The target is an acylphosphatase from Campylobacterales.

Target sequence: MKRYRCIVKGVVQGVWYRKHVAEAAEAAGFLGYVQNLPDGSVEAVADMEAERLEEFEKILKKGSPLSQVESIVCEEVPYDTPFHDFRIVR

Starting minibinder sequence: QRFARLQSAGFRRFLRLFRAEARHIRTEGLSEKERRLKYRDYMLRIARENGLIDALYEAQEKVSIEEFTALLDAVVAAVQ

Predicted starting complex, target first:
Amino acid sequence: MKRYRCIVKGVVQGVWYRKHVAEAAEAAGFLGYVQNLPDGSVEAVADMEAERLEEFEKILKKGSPLSQVESIVCEEVPYDTPFHDFRIVR
Amino acid sequence: QRFARLQSAGFRRFLRLFRAEARHIRTEGLSEKERRLKYRDYMLRIARENGLIDALYEAQEKVSIEEFTALLDAVVAAVQ
């Protein structure tokens, strides 16, 4: 079990991106959060086995019907307090 | 009634500003997907230019893309 922090750039704020990602991530059994960042990107943080990172990235790339993802950069970060759901952070 | 959850002052102001643009929005021959993208561009610009980003986010928590598009379709139809 590892924690990944992904930064998603593109047309990803104001387009239902976080809602669609949170719904898809929860349905797939991921635990973590998505949050809009001040620079216009979205931060997605989730706990998973490393083998599932590609699946998570596909959720982030699909986004919403109105989003346009230009880049996703994920990195492993220190594991901290466990997540118990997948939520939207404001 | 359908959109009663969207009664904040900020969202009402957003709708007034969108309505002012709506007589100039050409949607002839556009699919629903194409209209969604066109409305997206107006929506994002209006919200940013008028300090209404938070009102937009609040609305998006309460209604789907489809419901929001239908609302904006109705506004366009009303002014043309």

Every structure and binding outcome described here was predicted by computation, and none was measured.

## Variant 1: positions 57 and 68

Under Y to S at position 57 and F to T at position 68, predicted affinity for the target went down sharply. In the starting design, the first incumbent, Y57 on helix 3 hydrogen-bonded to the target's Q13 and N36 and lay against its G14, while F68 on helix 4 rested on the target's W16. The variant could not be placed reliably on the target. Shrinking both side chains may have removed too much contact at once.

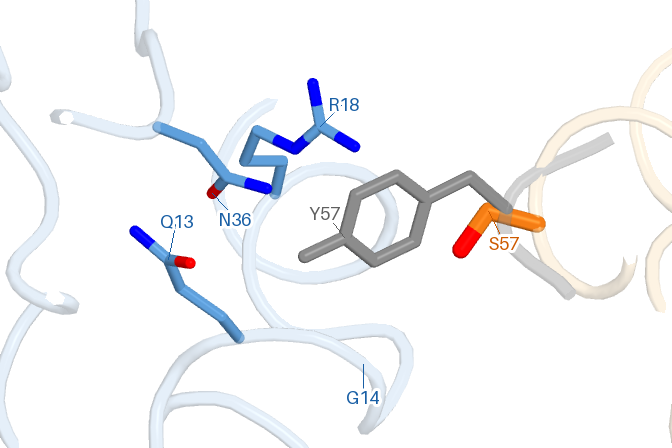
Y to S at position 57, overlaid on the incumbent's pose near target Q13, G14, R18 and N36, with the old side chain gray, the new one orange and target residues blue. Here and below, any dashes link polar atoms that lie close in one sampled model; the description keeps to bonds found in a majority of the models.

## Variant 2: positions 44 and 61

Grafting L to M at position 44 and E to D at position 61 onto the incumbent loosened its modelled grip. L44, on helix 2, had covered the target's G14 and V15, whereas M44 met Q13 in a shifted pose. D61 kept the salt bridge to target R90. The binder's R40 traded its hold on target L66 for a hydrogen bond to the Q13 backbone, and its M43 moved from W16 to G14. Leucine's branched shape may seat helix 2 better.

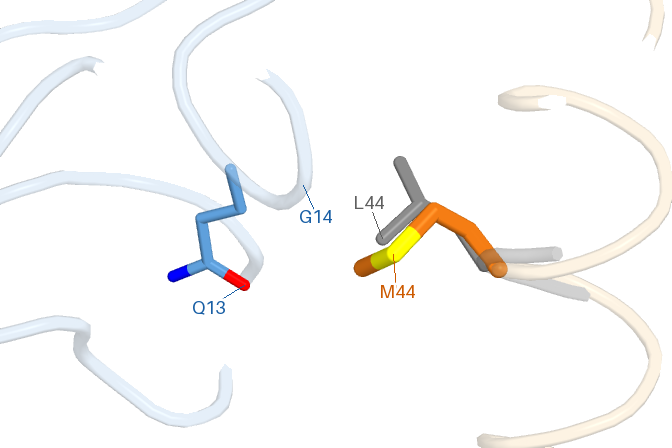
L to M at position 44 beside target Q13 and G14, with the old binder laid onto the new pose.

## Variant 3: positions 61 and 68

For E to G at position 61 with F to I at position 68, the prediction was impaired binding. G61 gave up the salt bridge to target R90. I68 still touched target W16, and the binder's Q60 gained a hydrogen bond to that residue's backbone. Glycine may have destabilized helix 3, or isoleucine may have fitted the tryptophan less well.

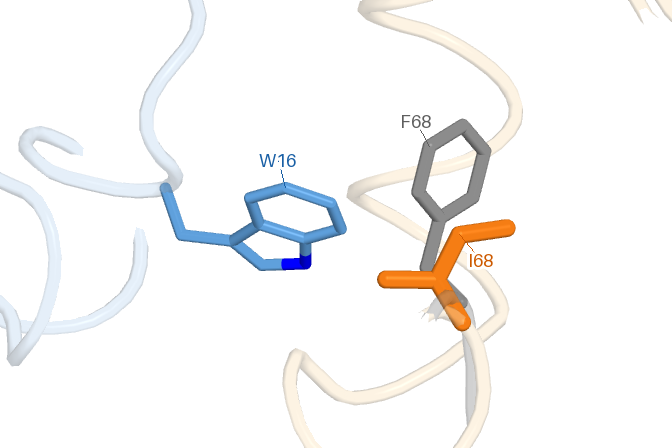
F to I at position 68, with target W16.

## Variant 4: positions 61 and 65

Following E to L at position 61 and I to V at position 65, computed affinity was roughly maintained, and the incumbent stayed. L61 only grazed target K19, but the binder's D54 took over the salt bridge to R90, which perhaps compensated. The shorter V65 kept the target's W16, P65 and L66 but no longer reached H20. Neither lost contact appeared essential.

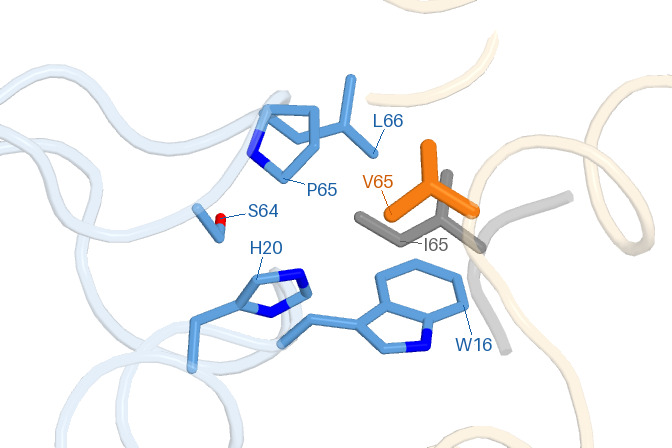
I to V at position 65, among target W16, H20, S64, P65 and L66.

## Variant 5: positions 40 and 68

The predicted affinity conferred by R to E at position 40 and F to E at position 68 trailed the incumbent's by a wide margin. R40, on helix 2, had lain along the target's V11, V15 and L66 and hydrogen-bonded to the L66 backbone. No dependable pose emerged for the variant. Glutamate cannot donate that hydrogen bond, and the changes brought negative charge to largely nonpolar surfaces, including target W16; either could have hurt.

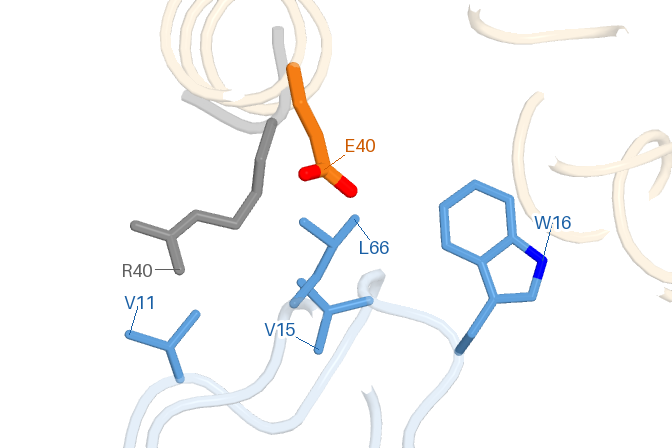
R to E at position 40, overlaid on the incumbent's pose with target V11, V15, W16 and L66.

## Variant 6: positions 37 and 60

In this binder, L to K at position 37 and Q to R at position 60 greatly reduced predicted binding. L37 had only brushed target L66, but Q60, on helix 3, had nestled against the target's G14 and W16 and hydrogen-bonded to the G14 backbone. The variant's placement was too uncertain to read contacts from. A longer, charged arginine plausibly could not fit where glutamine had, though K37 may share the blame.

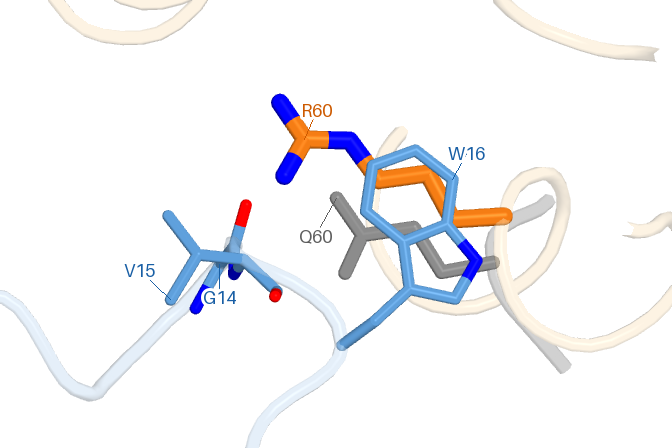
Q to R at position 60, overlaid on the incumbent's pose with target G14, V15 and W16.

## Variant 7: positions 36 and 57

Under R to Y at position 36 and Y to D at position 57, modelled affinity held about steady, so neither change was kept. The binder's R36 had been peripheral, whereas Y36 lay against target G14, W16 and L66 and hydrogen-bonded to the G14 backbone. D57 replaced the tyrosine's contacts with a salt bridge to target R18. The pose shifted, however, pulling the binder's R40 off V15 and L66, so gains and losses may have cancelled.

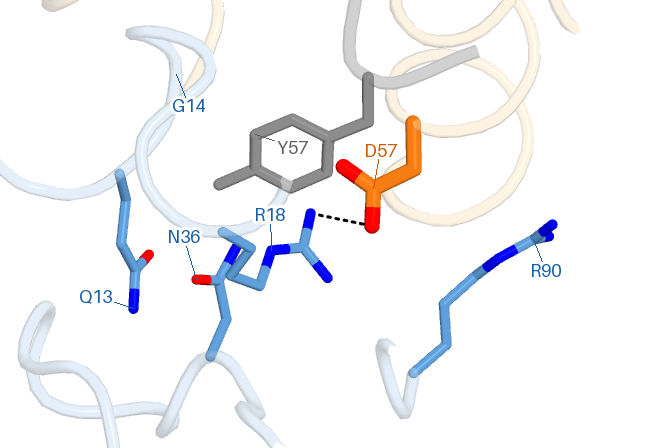
Y to D at position 57, with target Q13, G14, R18, N36 and R90.

## Variant 8: positions 57 and 63

Grafting Y to T at position 57 and V to M at position 63 onto the incumbent improved its predicted grip, and this variant became the incumbent. T57 only skimmed the target's G14, R18 and N36, without the tyrosine's hydrogen bonds. M63, in the loop between helices 3 and 4, kept valine's backbone hydrogen bond to target W16, while the binder's M43 lost touch with that residue. The contacts did not explain the gain.

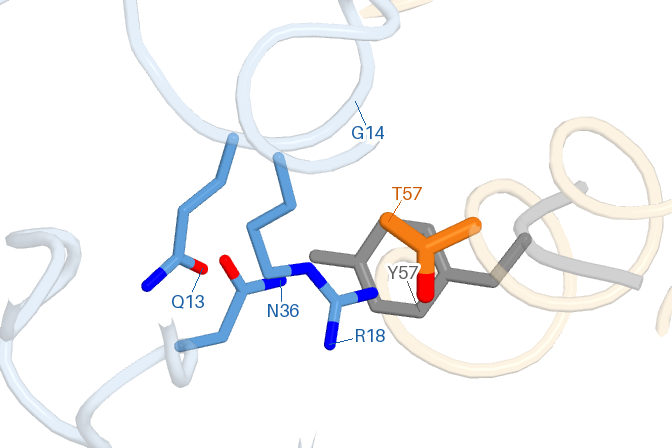
Y to T at position 57, with target Q13, G14, R18 and N36.

## Variant 9: positions 60 and 63

For Q to F at position 60 with M to W at position 63, the computed result was severely impaired binding. F60 still lay against the target's G14 and W16 but lost glutamine's hydrogen bonds to them. W63 preserved its backbone bond to W16. Together with variant 6, this suggested that the target loop needs glutamine's polar amide, although the bulk of W63 could also have mattered.

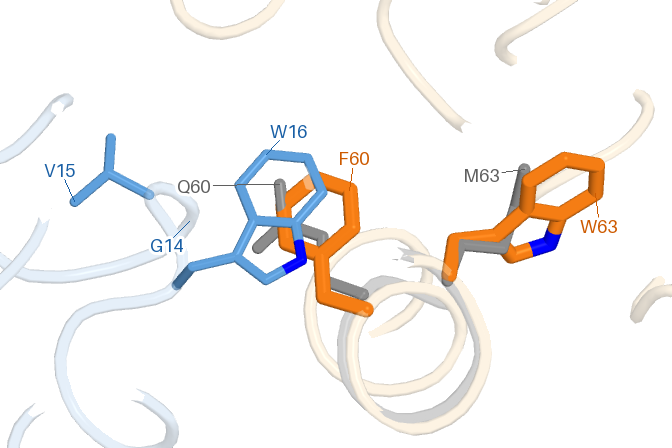
Q to F at position 60 and M to W at position 63, with target G14, V15 and W16.

## Variant 10: positions 61 and 68

Following E to D at position 61 and F to S at position 68, predicted affinity decreased. D61 bridged to both R18 and R90 of the target and touched I88, and S68 still met W16. However, the binder's Q60 and M63 lost their backbone hydrogen bonds to W16, with M63 bonding to K19 instead, and its I65 came off the tryptophan. The looser arrangement around W16 probably outweighed the added salt bridge.

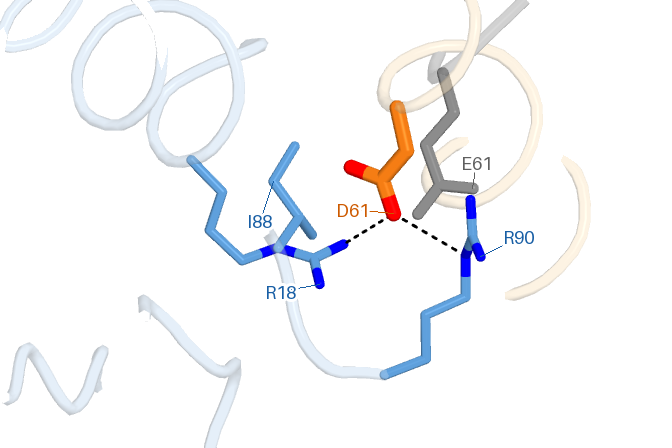
E to D at position 61, with target R18, I88 and R90.

## Variant 11: positions 36 and 68

The modelled affinity conferred by R to I at position 36 and F to I at position 68 fell far short of the incumbent's. I36 settled against target L66, I68 stayed on W16, and the binder's M43 regained W16, while its I65 lost H20. These modest differences did not account for so large a drop. I68 had now appeared in two unfavorable variants, though never alone.

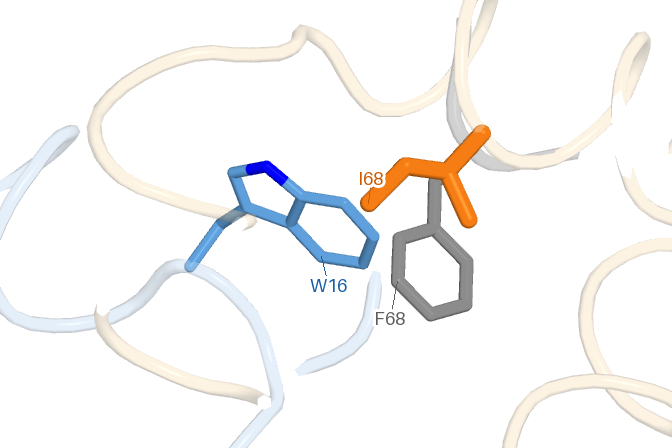
F to I at position 68, beside target W16.

## Variant 12: positions 36 and 49

In this binder, R to Q at position 36 and E to K at position 49 boosted predicted binding, and both changes passed into the new incumbent. Q36 rested on target L66, which arginine had hardly reached, and the binder's K33 gained a hydrogen bond to the backbone of target P65. The binder's I65 lost H20. Glutamine may have let helix 2 sit closer to this loop. K49 made no lasting target contact, but an indirect contribution remained possible.

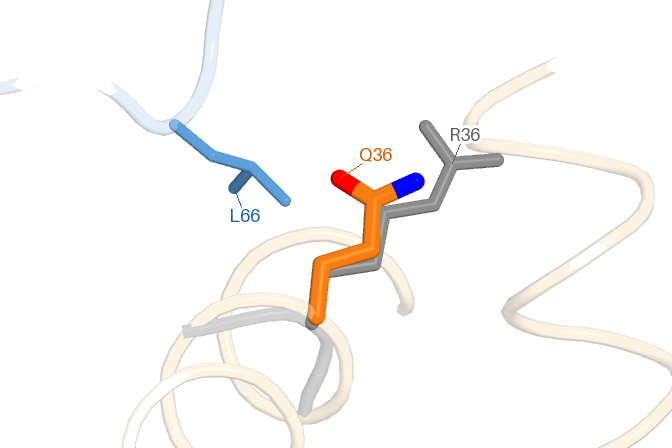
R to Q at position 36, with target L66.

## Variant 13: positions 57 and 68

Under T to E at position 57 and F to T at position 68, computed affinity went up, making this variant the incumbent. Where threonine had barely reached the target, E57 formed a salt bridge with R18, hydrogen-bonded to N36 and the G14 backbone, and lay against G14. Glutamate's length and charge seemed well matched to this polar site. T68 kept contact with target W16, so its presence in variant 1 had not meant that an aromatic ring was always required here.

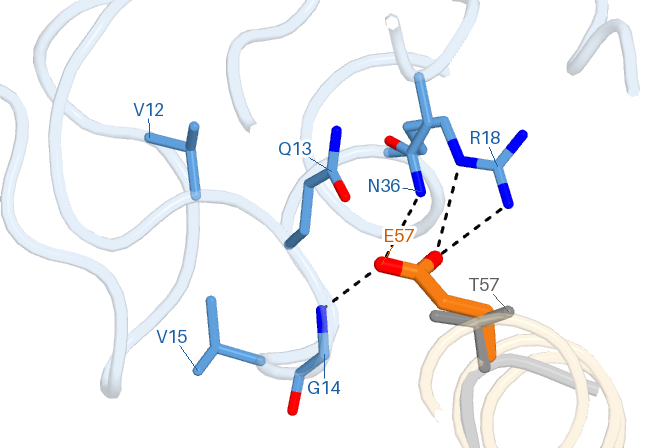
T to E at position 57, with target V12, Q13, G14, V15, R18 and N36.

## Variant 14: positions 36 and 57

Grafting Q to A at position 36 and E to N at position 57 onto the incumbent weakened its predicted hold. A36 still touched target L66, but the binder's K33 lost its bond to P65. Shorter and uncharged, N57 retained only the hydrogen bond to the target's G14 backbone, and the binder's E61 also parted from R90. The thinner polar network was a likely cause.

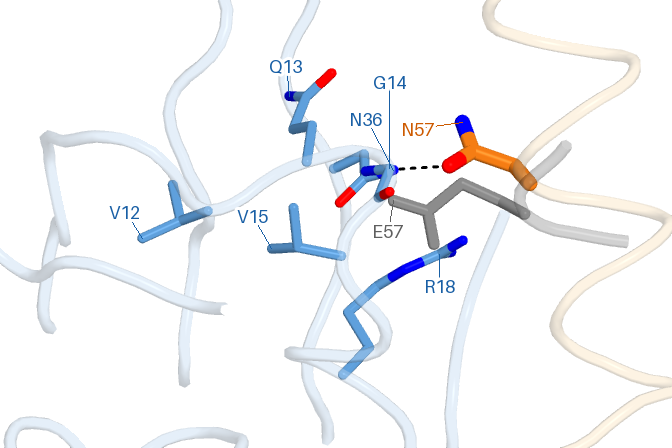
E to N at position 57, with target V12, Q13, G14, V15, R18 and N36.

## Variant 15: positions 44 and 58

For L to F at position 44 with E to K at position 58, the prediction was much poorer binding. F44 left the target's G14 and V15 and merely brushed V11 and Q13, as though the ring could not fit leucine's site. E58 had only a marginal contact with target R90, and K58 had no steady one, though a positive charge near that arginine may also have been unfavorable.

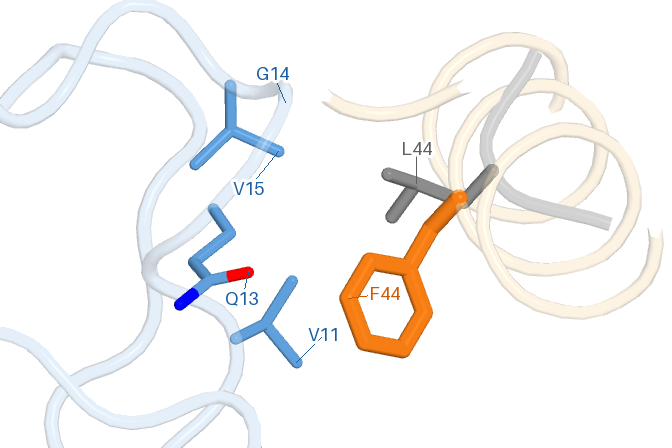
L to F at position 44, with target V11, Q13, G14 and V15.

## Variant 16: positions 63 and 68

Following M to V at position 63 and T to Y at position 68, modelled affinity decreased. V63 kept the backbone hydrogen bond to target W16, and Y68 lay against its side chain. On helix 2, however, Q36 and L37 lost target L66 and M43 lost W16. Tyrosine may have nudged that helix away, or restoring valine may have undone a benefit of methionine.

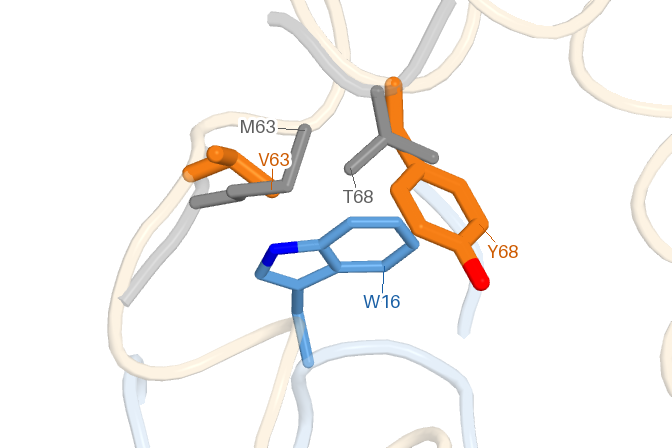
M to V at position 63 and T to Y at position 68, with target W16.

## Variant 17: positions 37 and 61

The predicted affinity conferred by L to F at position 37 and E to V at position 61 roughly equalled that of the incumbent, which was retained. F37 rested on target L66 as leucine had. V61 lost the R90 salt bridge and only grazed K19, while the binder's K33 and Q60 gave up hydrogen bonds to P65 and W16, respectively. As in variant 4, the salt bridge from position 61 seemed dispensable.

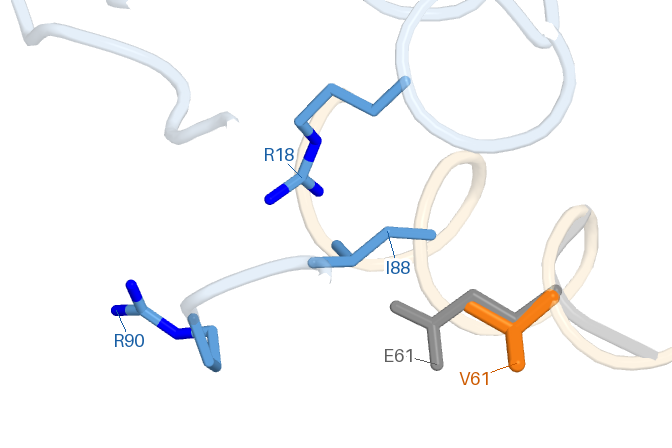
E to V at position 61, with target R18, I88 and R90.

## Variant 18: positions 40 and 44

In this binder, R to L at position 40 and L to A at position 44 cut predicted binding steeply. L40 still covered the target's V15 and L66, but its side chain could not hydrogen-bond to the L66 backbone. A44 no longer reached G14 or V15, and the binder's K33 lost its bond to P65. Helix 2 had probably lost both polar anchoring and nonpolar fit.

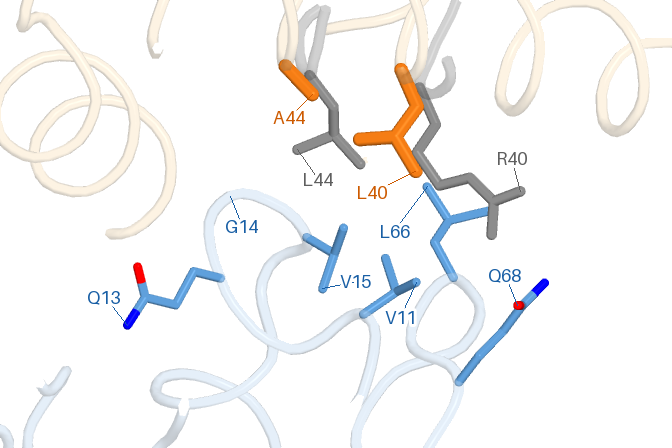
R to L at position 40 and L to A at position 44, with target V11, Q13, G14, V15, L66 and Q68.

## What the target favors

The best design overall was variant 13, predicted to bind far better than the start and with a confidently modelled interface. It carried Q36, K49, E57, M63 and T68 in place of the starting residues.

Final sequence: QRFARLQSAGFRRFLRLFRAEARHIRTEGLSEKERQLKYRDYMLRIARKNGLIDALEEAQEKMSIEETTALLDAVVAAVQ

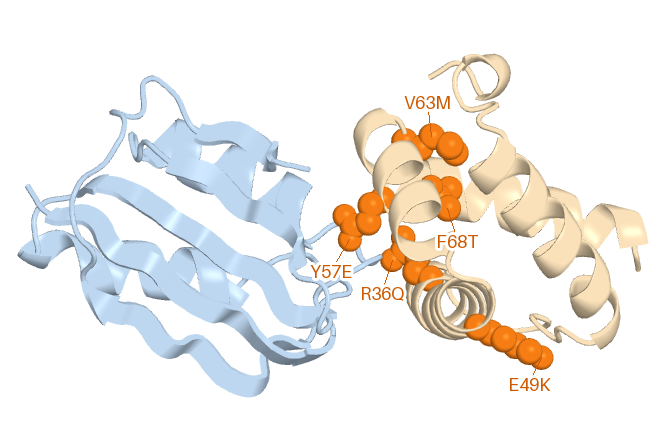
The whole final complex, with the target pale blue, the binder pale orange and side chains that differ from the start as orange spheres.

Because the changes came in pairs, the preferences at individual positions are inferences. The predictions favor a binder that holds the target's G14 to W16 loop and the neighboring P65 and L66. On helix 2, that means R40, with a long stem for packing and a tip that hydrogen-bonds to backbone, and L44, a medium-sized nonpolar side chain against target G14 and V15. The binder's K33, Q36 and L37 extend this hold along target P65 and L66.

On helix 3, the predictions favor Q60 for bonding to the target loop's backbone and E57 for reaching target R18 and N36. Around target W16, they favor the backbone hydrogen bond from M63 and packing from M43, I65 and T68. Position 61 tolerated leucine or valine, whereas variants with aspartate or glycine there fared worse.

The predictions argue against replacing the binder's R40 or Q60, resizing L44, or placing isoleucine or glutamate at position 68. They also disfavor adding salt bridges at the expense of the backbone hydrogen bonds and close fit around the target's W16.